# Mutational analysis of a nanobody designed against a probable [Fe-S]-dependent transcriptional repressor

The target was a probable [Fe-S]-dependent transcriptional repressor, or possibly one domain of it.

Target sequence: MASLLQVRDALAICGSAQAQQLSRQLNAPLPLVQAMLDRLIALGKAECRVMDDGGCLSGACKHCPEGKACTTRVYRLKA

Starting nanobody, numbered sequentially rather than by an antibody scheme: DVQLVESGGGLVQPGGSLRLSCAASGDISSNYGFGWYRQAPGKQRELVATIYTLNLTKYADSVKGRFTISRDNAKNTVYLQMNSLRPEDTAVYYCNAKYFDDNLDETDYWGQGTLVTVSS

Computed backbone of the complex, before any changes:
Amino acid sequence: MASLLQVRDALAICGSAQAQQLSRQLNAPLPLVQAMLDRLIALGKAECRVMDDGGCLSGACKHCPEGKACTTRVYRLKA
Amino acid sequence: DVQLVESGGGLVQPGGSLRLSCAASGDISSNYGFGWYRQAPGKQRELVATIYTLNLTKYADSVKGRFTISRDNAKNTVYLQMNSLRPEDTAVYYCNAKYFDDNLDETDYWGQGTLVTVSS
Repeated sequence: MASLLQVRDALAICGSAQAQQLSRQLNAPLPLVQAMLDRLIALGKAECRVMDDGGCLSGACKHCPEGKACTTRVYRLKA
Repeated sequence: DVQLVESGGGLVQPGGSLRLSCAASGDISSNYGFGWYRQAPGKQRELVATIYTLNLTKYADSVKGRFTISRDNAKNTVYLQMNSLRPEDTAVYYCNAKYFDDNLDETDYWGQGTLVTVSS
């Protein structure tokens, strides 16, 4: 079962990662990894960046589900 | 508090090998990561290798493929195996332990260092 420190360490190794990537690497359920990432952000230890150049606002993505099809959330450690 | 004692340093010819040891005293919880750093004269201290939880490892580009960090939990010891040594690897090597509290704030502990000299 993934811990907060294990998620932090995986980010330290990868430099940056998507939640799905961390879920696979840690062999942990995606909802658990997402909760851990949210906790890291709340503690000020990680940050989230959206890699899409506003793709959901362009015509190709204007009907996509909120954030899922047109955006990629990438997490990294602060500092 | 954790005390770290490095050993295994010395003089070695280019292409040679050395194994550094870092013995940790006291009870170390699973909230510790370990690393090796080095500092050559007139240079800044640089990361050489880190071993994280689940034995995940990371290496400086300059040592990848030549150096291996490992941990023996039974002996409470961290090792750095250094192969294919080069004169630019000459430095004082420091063992580091990082403690992470419940908020993942870190505290660093350092050893006194062990000198590695690579020369013909």

Binding was never measured, and every structure and outcome below came from computational prediction.

## 1. Y52L, N103Q and L104Y

Introducing Y52L, N103Q and L104Y into the binder sharply lowered its predicted affinity relative to the template, the best design so far. In the template, Y52 of CDR2 lay against target D9, A12 and I13. In CDR3, N103 touched target L43, and L104 nestled among target L4, L5, R8 and K45. The mutant could not be placed reliably. A tyrosine may have crowded the L104 site, but no single mutation could be blamed.

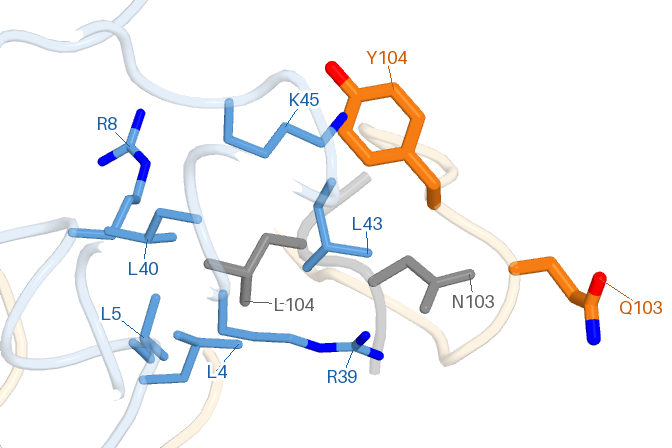
L104Y and N103Q overlaid on the template pose near target L4, L5, R8, L43 and K45, with old side chains gray, new ones orange and target residues blue. In every panel, a dashed line is a polar contact in that particular model; the text follows the consensus of the predictions, so the two can differ.

## 2. S30L

S30L yielded a binder predicted to grip the target less firmly than the template. S30, in CDR1, only grazed target L5, and with leucine there the binding mode became uncertain. So marginal a contact did not explain the loss.

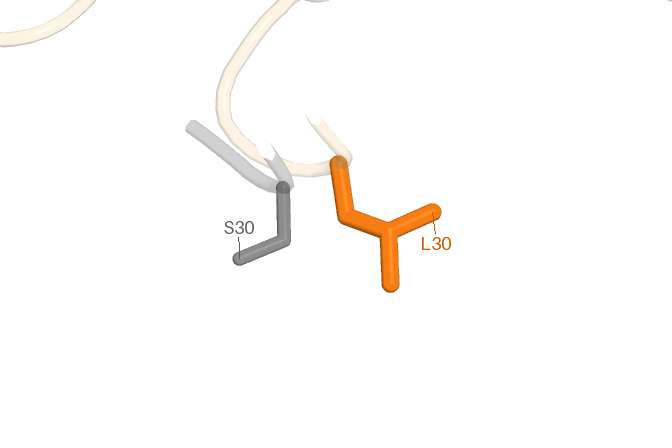
The S30L mutation, with no target residue near enough to be drawn.

## 3. Y52R, F100Y and N103D

The combination of Y52R, F100Y and N103D was about neutral for predicted binding. R52 gave up the tyrosine's contacts with target A12 and I13 and formed a salt bridge with target D9, but it also approached the like charge of target R8. In CDR3, Y100 kept the phenylalanine's contacts with target L5 and R8, while D103 stayed against target L43 and paired with target R39. Binder L54 also gained contacts with target D9, A10 and I13. Gains and penalties may have cancelled, and the template was retained.

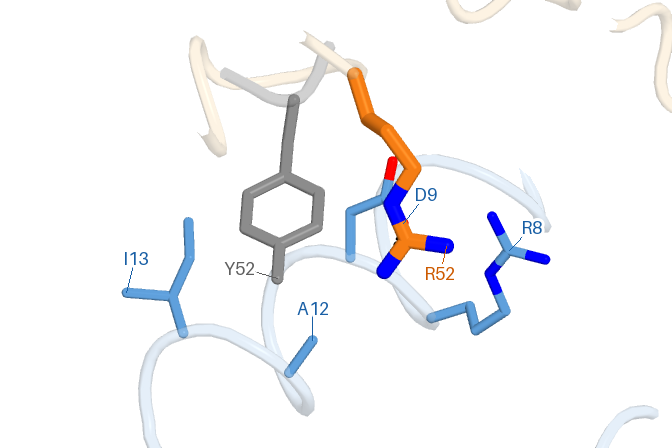
Y52R beside target R8, D9, A12 and I13.

## 4. Y52L, T53S, L54I and L104I

The mutant carrying Y52L, T53S, L54I and L104I was judged far worse than the template in predicted binding. No dependable pose emerged. T53 had touched target L5 and hydrogen-bonded to target D9 through both backbone and side chain, and L54 had rested on target Q6. Although chemically conservative, the mutations at 53, 54 and 104 removed a methyl group or moved a branch point. Together with Y52L, they may have spoiled the fit of both loops.

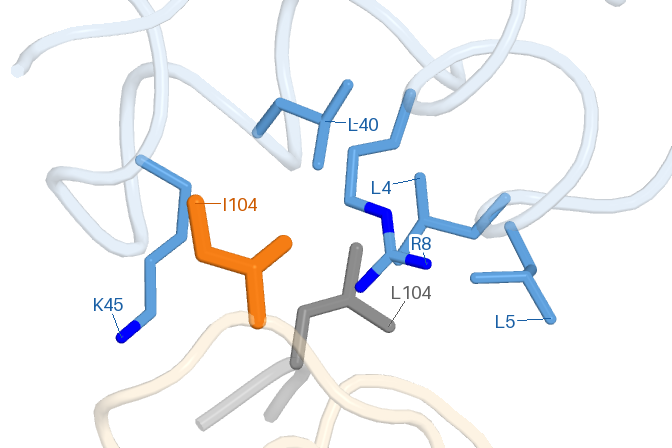
L104I among target L4, L5, R8, L40 and K45.

## 5. N31F, F100I and N103K

Introducing N31F, F100I and N103K greatly reduced predicted affinity and left the complex poorly defined. N31 of CDR1 had only skimmed target L5, whereas F100 had covered target L5 and R8. Losing that ring could have been costly, as could placing a lysine at 103, close to the positive target R39.

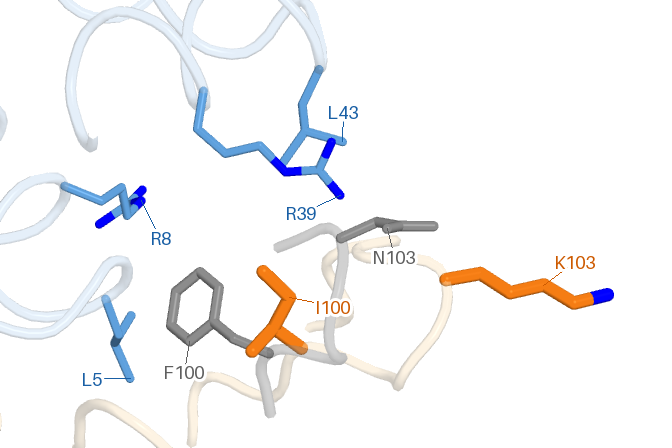
F100I and N103K overlaid on the template pose near target L5, R8, R39 and L43.

## 6. T57L, K58L, D102V and L104E

T57L, K58L, D102V and L104E gave a binder expected to hold the target much less firmly. It had no reliable pose. T57 and D102 had been peripheral, brushing target I13 and L4 respectively, but K58 had donated a hydrogen bond to the backbone of target A12, which a leucine side chain cannot do. L104E also put a charge next to target L4 and L5, a plausible but unisolated liability.

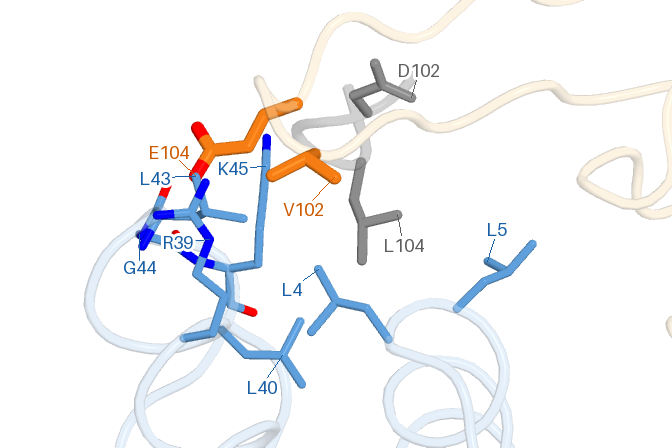
L104E and D102V overlaid on the template pose near target L4, L5, R39, L43 and K45.

## 7. Y52F

Y52F proved essentially neutral for computed binding and was not carried forward. Phenylalanine reproduced the tyrosine's contacts with target D9, A12 and I13, suggesting that the hydroxyl contributed little.

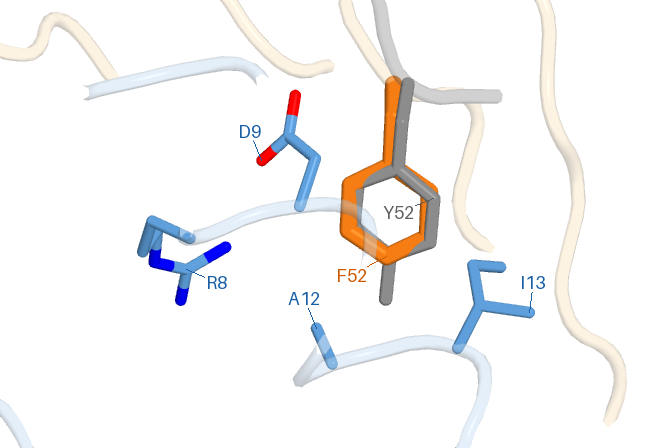
Y52F beside target R8, D9, A12 and I13.

## 8. N31W, L54D, K58D and N103L

Set against the template, the N31W, L54D, K58D and N103L mutant was predicted to bind far worse. Its position on the target was unresolved. The original residues had met target L5 (faintly), Q6, A12 and L43, respectively. Two new carboxylates in CDR2, the loop that engaged the acidic target D9, may have been repulsive, although the added bulk at 31 and lost polarity at 103 could also have mattered.

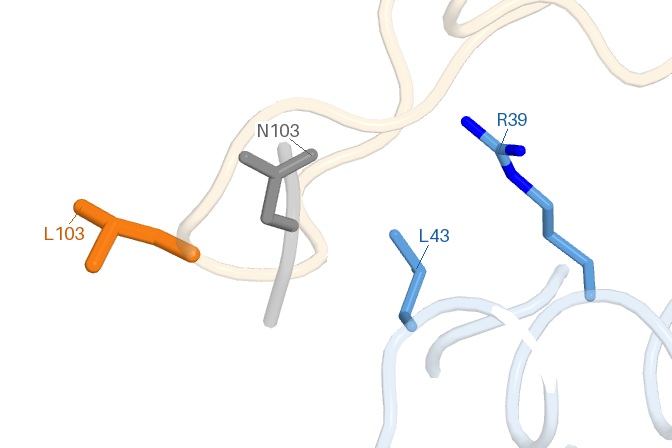
N103L near target R39 and L43.

## 9. Y52L

Introducing Y52L alone raised predicted affinity, and this mutant became the template. Leucine kept the contacts with target D9 and I13 and gave up target A12, while binder T53 and L56 gained packing against target D9. A side chain smaller than the ring, yet long enough to reach target I13, apparently let CDR2 settle more closely on the helix. The losses in mutants 1 and 4, which also contained Y52L, therefore probably involved their other mutations.

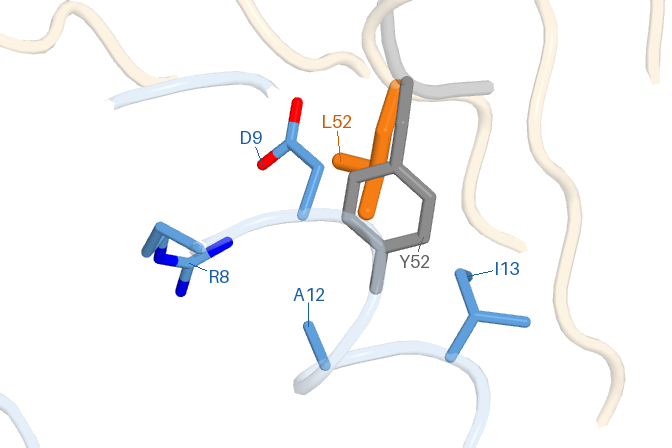
Y52L beside target R8, D9, A12 and I13.

## 10. G33H, F100Y and D102G

G33H, F100Y and D102G yielded a binder predicted to grip the target more firmly, and all three were carried forward. G33 of CDR1 had made no stable contact, whereas H33 lay against target L5 and D9 and hydrogen-bonded to the latter. Y100 retained target L5 but not R8, and the backbone of G102 formed a hydrogen bond with target R39. Binder T53 shifted its packing from target D9 to Q6, and binder L104 lost target K45. Filling the space at 33 was an attractive explanation, but that mutation was not tested alone.

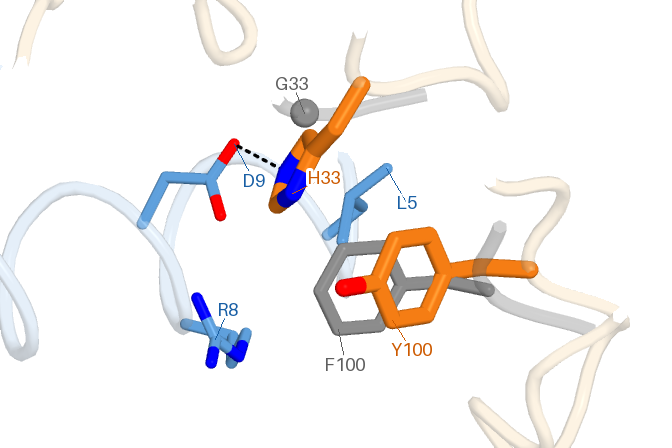
G33H and F100Y near target L5, R8 and D9.

## 11. N103D

For N103D, the predicted effect on binding was neutral, and the template stood. N103 already hydrogen-bonded to target R39 in this background. Aspartate converted that bond to a salt bridge and preserved the contact with target L43. The cost of desolvating a charge may have offset the added attraction.

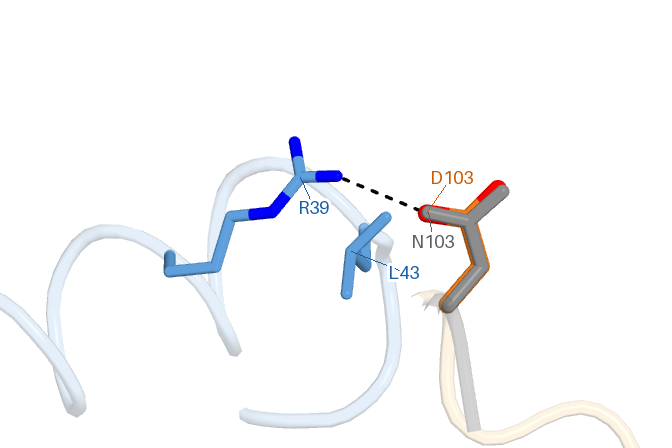
N103D beside target R39 and L43.

## 12. S29N, S30D, G102D and N103D

The S29N, S30D, G102D and N103D mutant was judged better in predicted binding and replaced the template. In CDR1, position 29 remained without a stable contact and position 30 still only grazed target L5. Restoring D102 exchanged the backbone hydrogen bond to target R39 for a faint touch on target L4, while D103 paired with target R39 and stayed against L43. Because N103D alone had been neutral, these contacts did not explain the gain. Loop conformation or overall charge may have contributed.

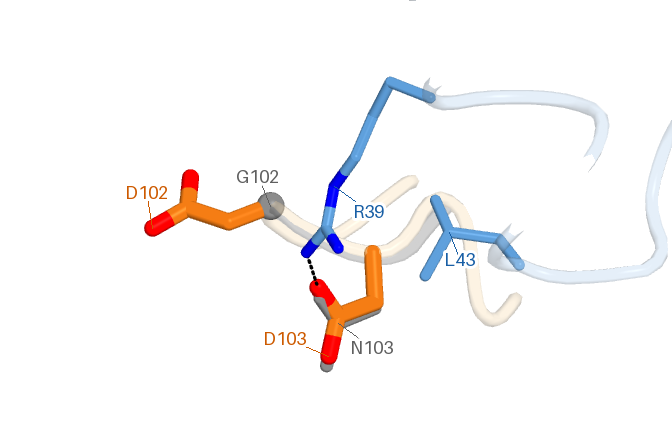
N103D and G102D near target R39 and L43.

## 13. H33Q, L52F and E106S

Introducing H33Q, L52F and E106S lowered predicted affinity substantially. Q33 kept the hydrogen bond to target D9 but lost the histidine's packing against target L5 and D9. F52 regained target A12, as did binder K58, and binder Y100 engaged target R8. However, binder T53, L56 and K58 lost their packing against target Q6, D9 and I13, respectively. E106 of CDR3, initially paired with target R8, no longer made a stable contact, and neither did serine. The pattern suggested that new contacts did not compensate for looser packing around target D9.

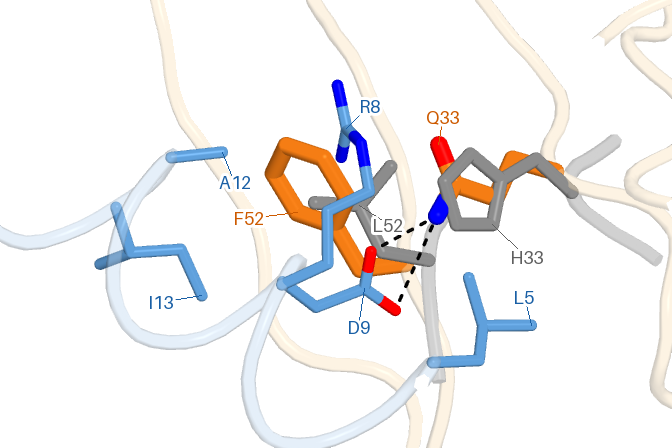
L52F and H33Q near target L5, R8, D9, A12 and I13.

## 14. T53H, L56F, T57F and Y100D

T53H, L56F, T57F and Y100D produced a binder with a far weaker predicted grip. No trustworthy complex was obtained. T53 had hydrogen-bonded to target D9 and touched L5 and Q6, L56 had covered target D9 and I13, and T57 had been marginal. Three new rings may have overfilled the CDR2 surface, while Y100D replaced the aromatic partner of target L5 with a charge.

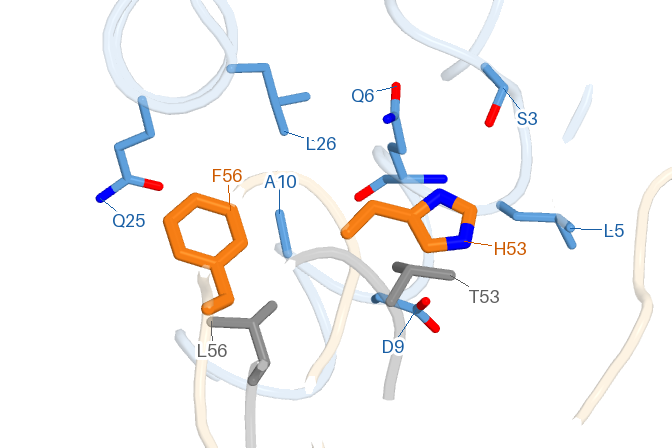
T53H and L56F near target L5, Q6, D9, A10 and L26.

## 15. Y100F

The reversion Y100F was neutral for modelled binding, so tyrosine was retained. Both rings rested on target L5, implying that the hydroxyl was dispensable and that F100Y had probably not driven the gain in mutant 10.

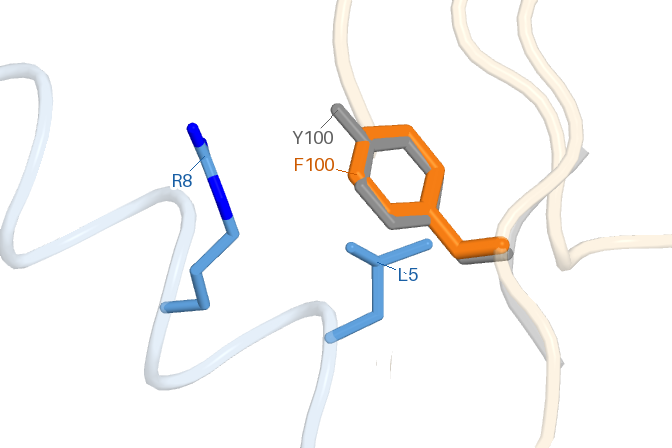
Y100F beside target L5 and R8.

## 16. Y32W, L52H, L54Q and D105Q

Compared with the template, the Y32W, L52H, L54Q and D105Q mutant showed much poorer predicted binding. Position 32 of CDR1 remained at the fringe of target L5. H52 kept target D9 but lost I13, Q54 moved from target Q6 to I13, and Q105 of CDR3 could not sustain the salt bridge to target K45. Binder L56 and K58 lost target D9 and I13, respectively. New hydrogen bonds from binder D30 to target S3 and Q6 apparently did not offset the lost nonpolar packing and charge pair.

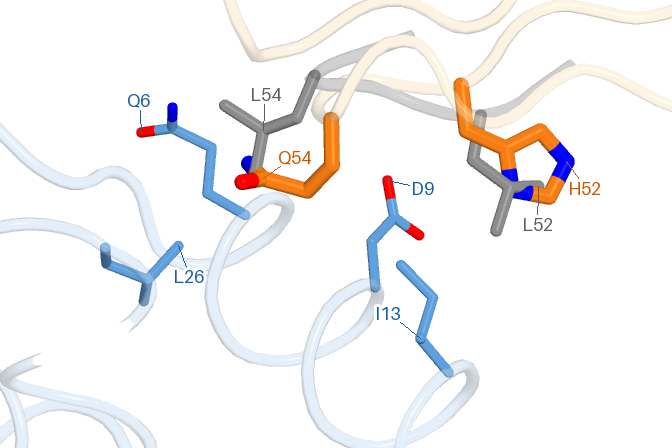
L54Q and L52H near target Q6, D9, I13 and L26.

## 17. L52V, L56I and Y100I

Introducing L52V, L56I and Y100I caused a large drop in predicted affinity. The shorter V52 touched target D9 but no longer reached I13, whereas I56 and I100 kept their predecessors' partners. Binder H33 and K58 lost packing against target D9 and I13, and the salt bridge from binder D105 to target K45 disappeared. Binder L54 and L104 gained contacts with target L26 and K45, respectively. The three β-branched residues may have shifted the loops into a poorer fit.

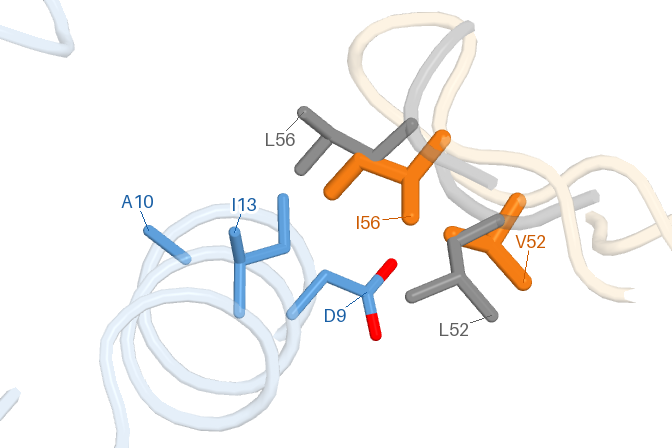
L56I and L52V near target D9, A10 and I13.

## 18. L54I

L54I yielded a binder predicted to grip the target far less firmly than the template. Both isomers lay against target Q6, so the contacts did not account for the loss. Branching next to the backbone may have strained the CDR2 turn, which could also have contributed in mutant 4.

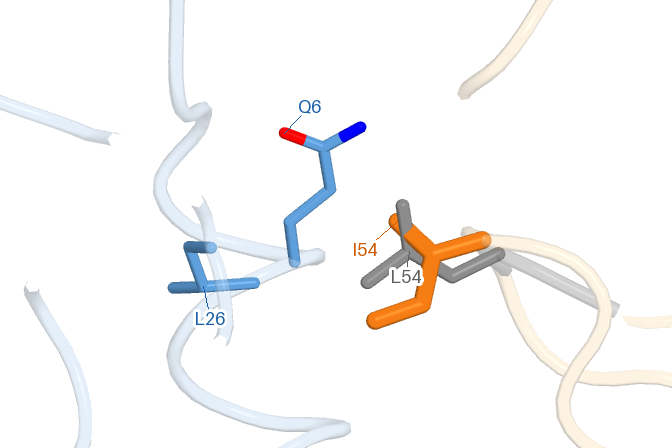
L54I beside target Q6 and L26.

## The final design and the preferences of the target

Mutant 12 was the best design overall, with a confidently modelled interface and far better predicted binding than the starting nanobody. It carried S29N, S30D, G33H, Y52L, F100Y and N103D.

Final sequence: DVQLVESGGGLVQPGGSLRLSCAASGDINDNYHFGWYRQAPGKQRELVATILTLNLTKYADSVKGRFTISRDNAKNTVYLQMNSLRPEDTAVYYCNAKYYDDDLDETDYWGQGTLVTVSS

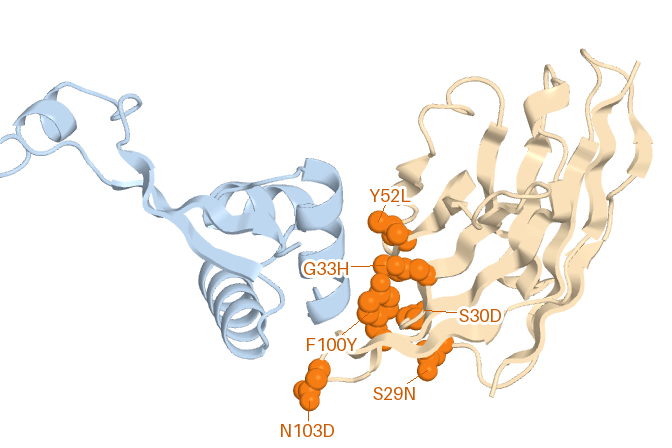
The final complex, with the target pale blue, the binder pale orange and side chains that differ from the start shown as orange spheres.

The predictions favored a close fit along the target helix running from L4 to I13. Target D9 was its polar center, accepting hydrogen bonds from binder H33 and T53, while binder L52 and L56 covered target D9 and I13 and binder K58 leaned on I13. The clearest single-mutation evidence favored leucine over an aromatic ring at binder position 52, and leucine over isoleucine at 54, opposite target Q6.

In CDR3, either phenylalanine or tyrosine at 100 suited target L5, and every well-performing design kept L104 against target L4, L5 and R8. Binder D103 and D105 complemented target R39 and K45, although asparagine served equally well at 103 in a direct comparison.

The predictions disfavored leucine at binder position 30 and isoleucine at 54. On the weaker evidence of combined mutations, they also argued against added bulk or acidic residues in CDR2, a short or polar replacement for L52, loss of the ring at 100, lysine at 103, any of the tested replacements for L104, and removal of the charge at 105.